Shaping a minibinder against a GSKIP domain-containing protein

The binder covers a mostly helical surface on its target, a GSKIP domain-containing protein from Aculeata, where leucines and aromatic rings lie among polar and charged side chains.

Target sequence: MIMKEEANNEKPNEQQWVLEAQAIIDDVKQHVTDIKVSNKLRNSNQSFHLNLTTLEGSRFCIEVSSAGFTIVGNEHDDATSKRENERFETPYSLLNFVSLQYKDSFGSSLVHRLEQLNDSSKFN

Starting binder, 67 residues: MSLEEIVEEVYKENPMRTLLEFMLLFEALEKVFPDKSEEEIENVIEELLKKHGLDDVAEEFEEEMRQ

Every structure and binding outcome described here is computed rather than measured. Each design is made from the current lead and compared with it, beginning with the starting binder.

What does I6→Y + F33→V do, changing the binder's first helix and the loop after its second? Predicted affinity is lower. In the starting binder, I6 rests against target L117 and N118, and F33 also meets N118. The new design cannot be placed reliably on the target, so any crowding by tyrosine or gap left by valine is conjecture.

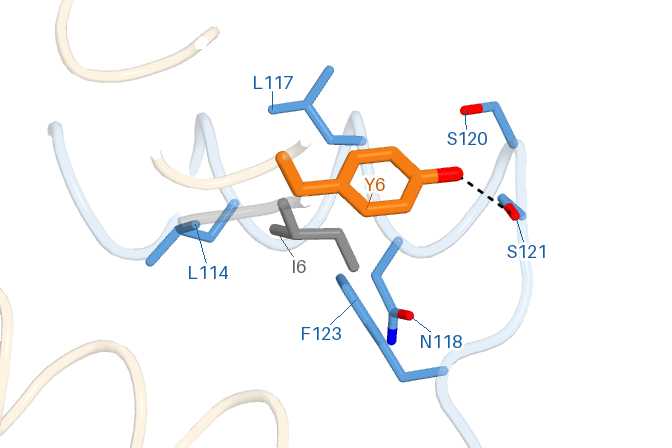
I6→Y near target L114, L117 and N118, with the old side chain gray, the new one orange and target residues blue. Here and below, any dashes link polar atoms that lie close in one sampled model; a bond that most other predictions lack is treated as absent in the text.

How does L29→S + F33→Y fare? It comes out about level in the prediction and is not kept. In the second helix, serine only grazes target L114, where leucine was packed, while tyrosine preserves the contact with target N118. The binder seems able to spare some packing at position 29.

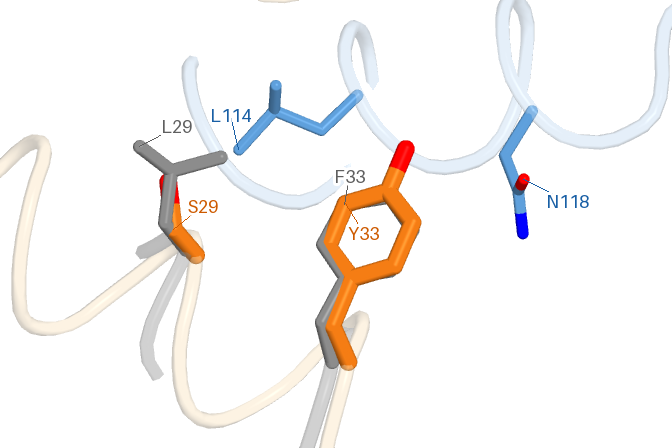
L29→S + F33→Y beside target L114 and N118.

Does I6→Q + R17→K make a difference? Predicted affinity is essentially unchanged, and the starting binder remains the current lead. Glutamine still lies against target L117 and hydrogen bonds to the backbone of N118. In the loop between the binder's first two helices, R17 only brushes target D27 and Y92, whereas lysine forms a salt bridge with D27. New polar contacts need not bring a net gain, perhaps because they replace interactions with water.

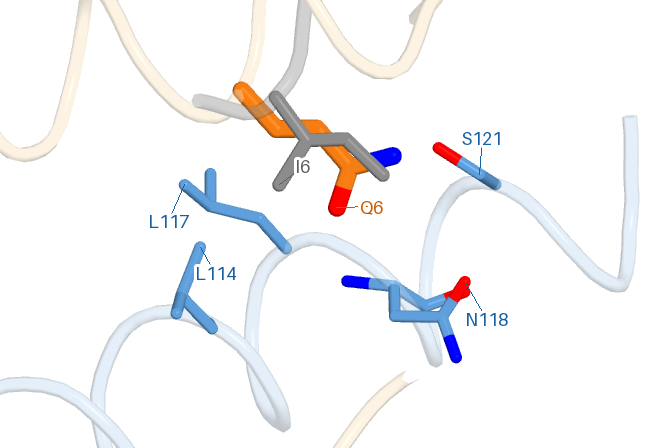
I6→Q among target L114, L117, N118 and S121.

What about E13→D + E21→H, in the first and second helices? This design comes out far ahead in the prediction and becomes the current lead. The shorter aspartate keeps the salt bridge to target R113 but no longer packs against it. Where E21 meets only target F106, histidine touches both Y92 and F106 and hydrogen bonds to Y102. Binder N14 and M16 also settle against target L110. A compact ring with polar nitrogens plausibly suits this aromatic patch better than a carboxylate does, although the two replacements are never tested apart.

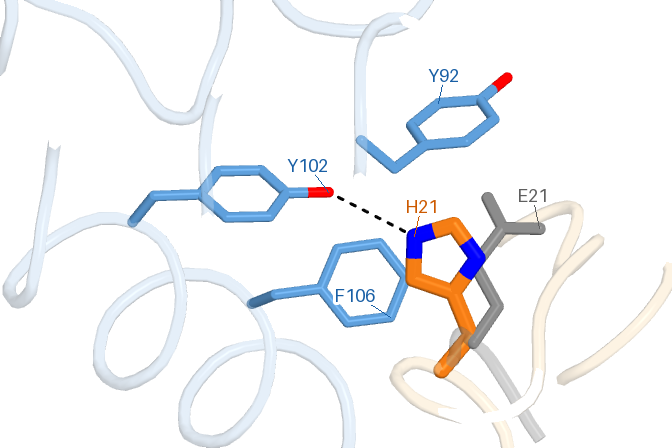
E21→H with target Y92, Y102 and F106.

What happens with D13→E + N14→P, where the first helix gives way to the loop? Predicted affinity is about the same, so D13 and N14 stay. Glutamate makes only glancing contact with target R113 in place of the salt bridge, and proline gives up the contact with target L110. Binder V10 loses target R113, M16 loses L110, and H21 loses its hydrogen bond to Y102. New packing of binder P15 against target Y92 and F106 may offset these losses.

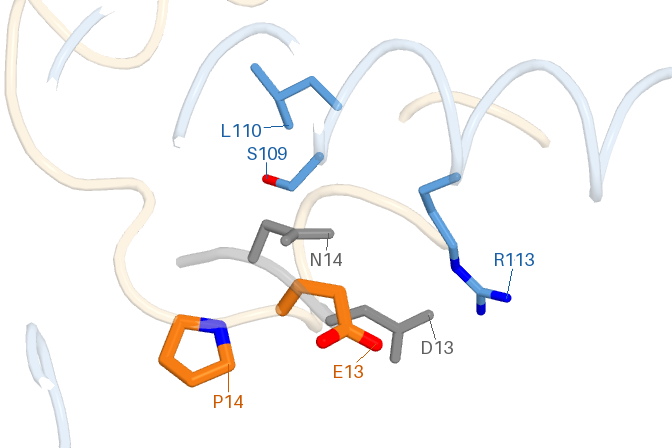
D13→E + N14→P near target S109, L110 and R113.

How does the prediction respond to H21→Q + F33→L? The design falls far behind and is dropped. Glutamine retains target F106 but lacks histidine's contact with Y92 and hydrogen bond to Y102. Leucine still meets target N118, and binder D13 gains packing against target R113. The lost contacts point to position 21 as the likelier cause, without clearing position 33.

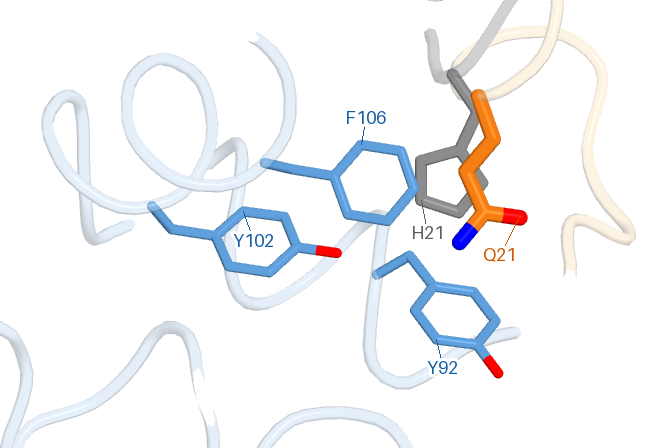
H21→Q facing target Y92, Y102 and F106.

What follows from H21→Y + L25→V, both in the second helix? Predicted affinity is much lower, and the current lead stands. There, H21 engages the target's aromatic patch and L25 lightly touches target L110. Tyrosine may be too long for the site, and valine is less comfortable in a helix than leucine, but no dependable bound structure emerges to test either idea.

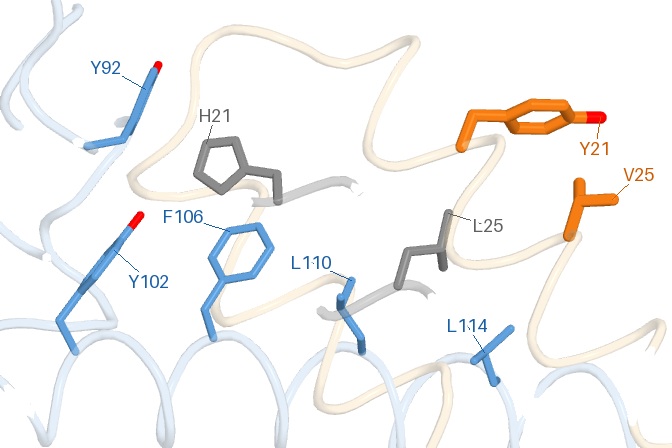
H21→Y + L25→V laid onto the earlier design's pose, with target Y92, Y102, F106 and L110.

Where does I6→E + E9→R leave the binder? It ends up far behind in the prediction and is set aside. Both original first-helix residues lie against target L117, and the new design has no clear placement. Since glutamine is tolerated at position 6, polarity alone is an unlikely explanation. A full charge beside that leucine, or the charge reversal at position 9, could be responsible.

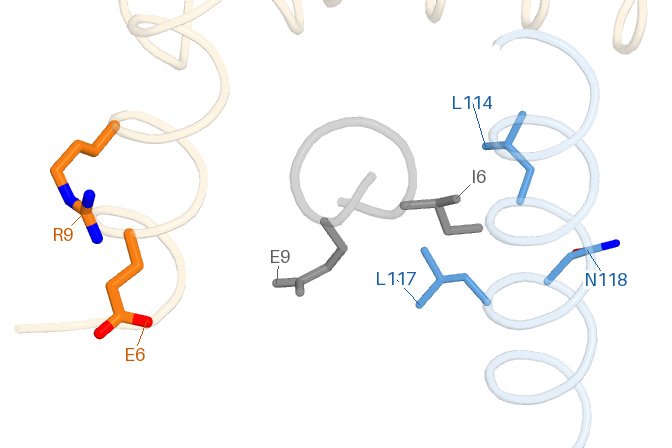
I6→E + E9→R overlaid on the earlier design's pose, near target L114, L117 and N118.

What is the effect of V10→A + H21→F? The pair is predicted to weaken binding greatly and is not adopted. Alanine shortens a first-helix side chain that reaches target R113 and L114, while phenylalanine offers a ring that cannot make histidine's hydrogen bond to target Y102. Either could matter, and the modelled complex is too uncertain to separate them.

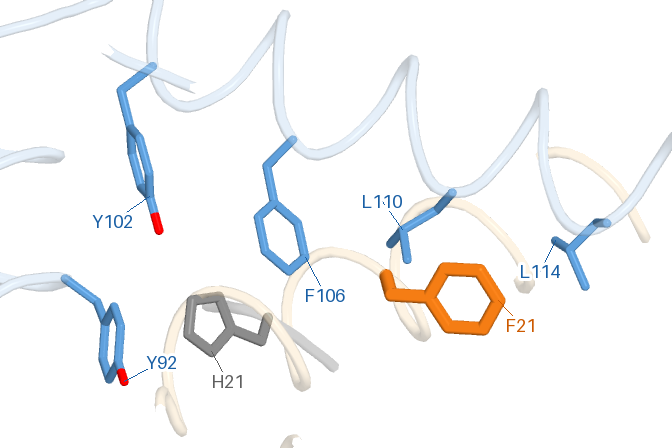
H21→F laid onto the earlier design's pose, with target Y92, Y102 and F106.

How does L25→Y + F33→Q compare? Its predicted affinity is far lower, so neither replacement is kept. In the current lead, L25 skims target L110 and F33 rests on target N118. The new contacts cannot be trusted, but a bulky tyrosine might disturb how the second helix sits, and glutamine removes a broad packing surface.

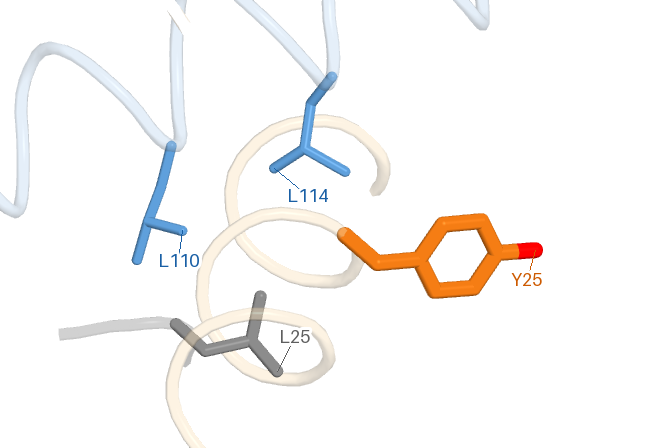
L25→Y superimposed on the earlier design's pose, beside target L110 and L114.

And L25→H + A28→R, a turn apart in the second helix? This design comes out far behind in the prediction and is discarded. Binder A28 nestles against target L110 and V111, with L25 at the edge of L110. No reliable arrangement is found after the change. A long, charged arginine and a polar histidine may both be poor matches for this nonpolar stretch.

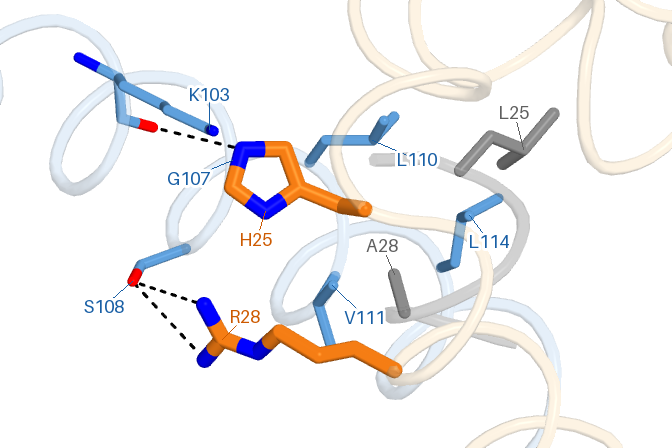
L25→H + A28→R near target G107, L110, V111 and L114.

What comes of N14→V + L20→M, in the loop and the second helix? The pair is predicted to strengthen binding, and this design becomes the current lead. Valine keeps asparagine's contact with target L110 and adds F106. Methionine keeps leucine's contact with target N96 and extends to Y102. Binder P15 now meets target D27, while V10 loses target R113 and M16 loses target L110. Broader nonpolar coverage of the aromatic rings is a reasonable explanation, though neither replacement can claim the gain alone.

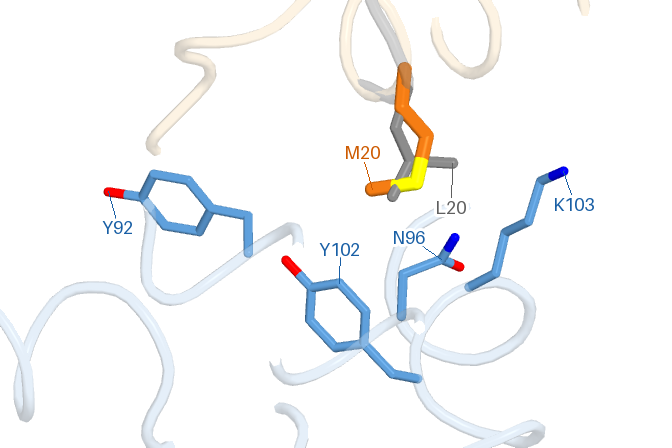
L20→M among target Y92, N96, Y102 and K103.

Does H52→R + L54→Q, in the third helix and an adjoining loop, change anything? Predicted affinity holds about steady, and the pair is not carried forward. Neither position makes lasting contact with the target before or after, which fits the result. Binder M20 picks up target K103 with no evident benefit.

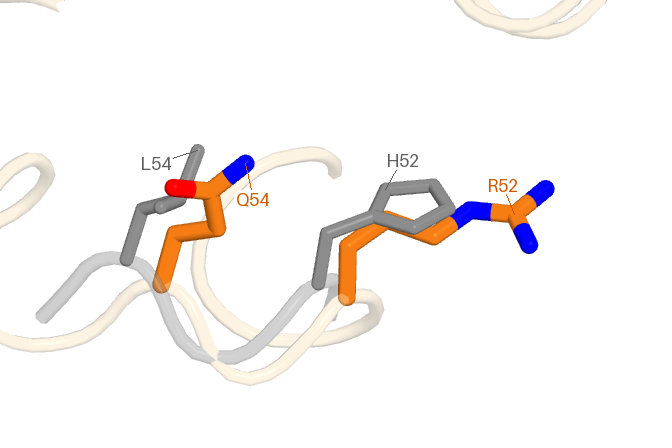
H52→R + L54→Q, with no target residue close enough to be drawn.

What does the prediction make of P15→N + H21→L? It puts the design far behind, leaving the current lead in place. Proline touches target D27 and may stiffen the binder's loop, while leucine lacks the ring and nitrogens that histidine presents to target Y92, Y102 and F106. With no convincing model of the new complex, the cause stays open.

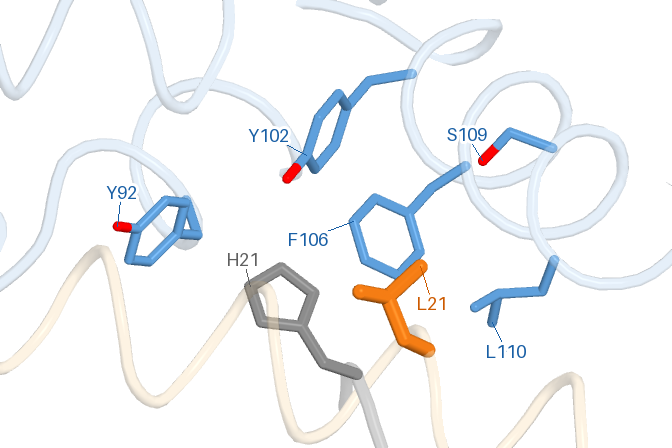
H21→L laid onto the earlier design's pose, with target Y92, Y102 and F106.

How does H21→R + K31→I, near opposite ends of the second helix, turn out? Predicted affinity is much lower, and the design is dropped. The direct contacts do not explain this: arginine reproduces histidine's packing with target Y92 and F106 and its hydrogen bond to Y102, and isoleucine meets target V111 as lysine does. Nearby, however, binder R17 loses its salt bridge to target D27 and its contact with Y92, and binder M20 loses target N96. The longer, charged side chain at position 21 may unsettle its neighbours.

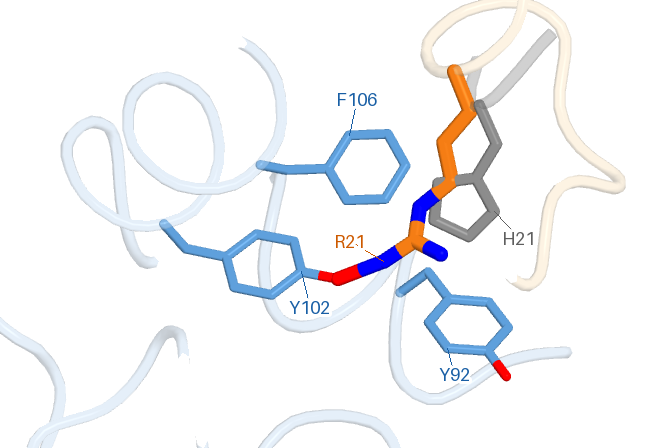
H21→R beside target Y92, Y102 and F106.

What happens with L25→Y + L29→D? The pair is predicted to weaken binding sharply and is not kept. The two binder leucines cover target L110 and L114 respectively, and after the change the binder has no well-defined position. Serine is tolerated at position 29, so aspartate's charge is more suspect than its size. Tyrosine at position 25 also appears in an earlier design that falls far behind and could account for much of the loss.

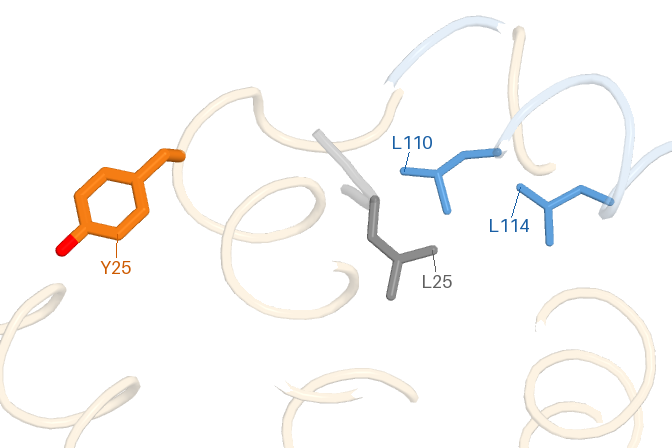
L25→Y overlaid on the earlier design's pose, near target L110 and L114.

The best design overall carries E13→D + N14→V + L20→M + E21→H. It comes out far ahead of the starting binder in the prediction, and its interface is modelled with confidence.

Final sequence: MSLEEIVEEVYKDVPMRTLMHFMLLFEALEKVFPDKSEEEIENVIEELLKKHGLDDVAEEFEEEMRQ

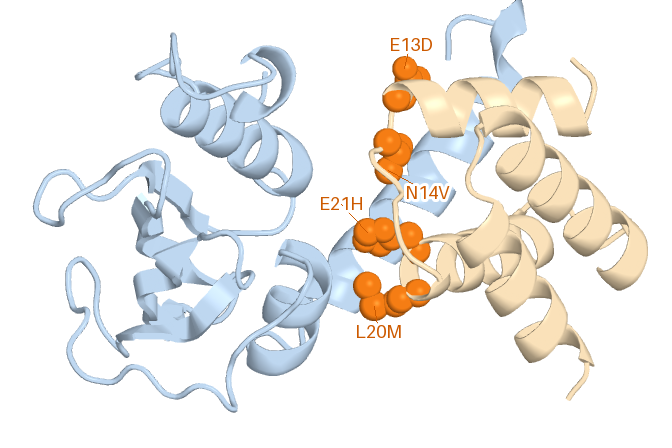
The whole final complex, with the target pale blue, the binder pale orange and side chains that differ from the start shown as orange spheres.

The predictions favor a binder that fits closely around target Y92, Y102 and F106. Histidine at binder position 21 offers both a compact ring and a hydrogen bond, supported by nonpolar V14 and M20. Binder D13 and R17 supply opposite charges for target R113 and D27. Along target L110, V111, L114 and L117, the favored design uses aliphatic I6, V10, L25, L29 and V32 with a small A28, while F33 meets target N118.

Neutral polar residues at binder positions 6 and 29, and tyrosine at 33, appear tolerable. The predictions argue against replacing H21 or L25, or putting charge at positions 6, 28 or 29. Because every replacement arrives with a partner, these preferences are inferences, best supported at positions 21 and 25, where several different replacements accompany large predicted losses.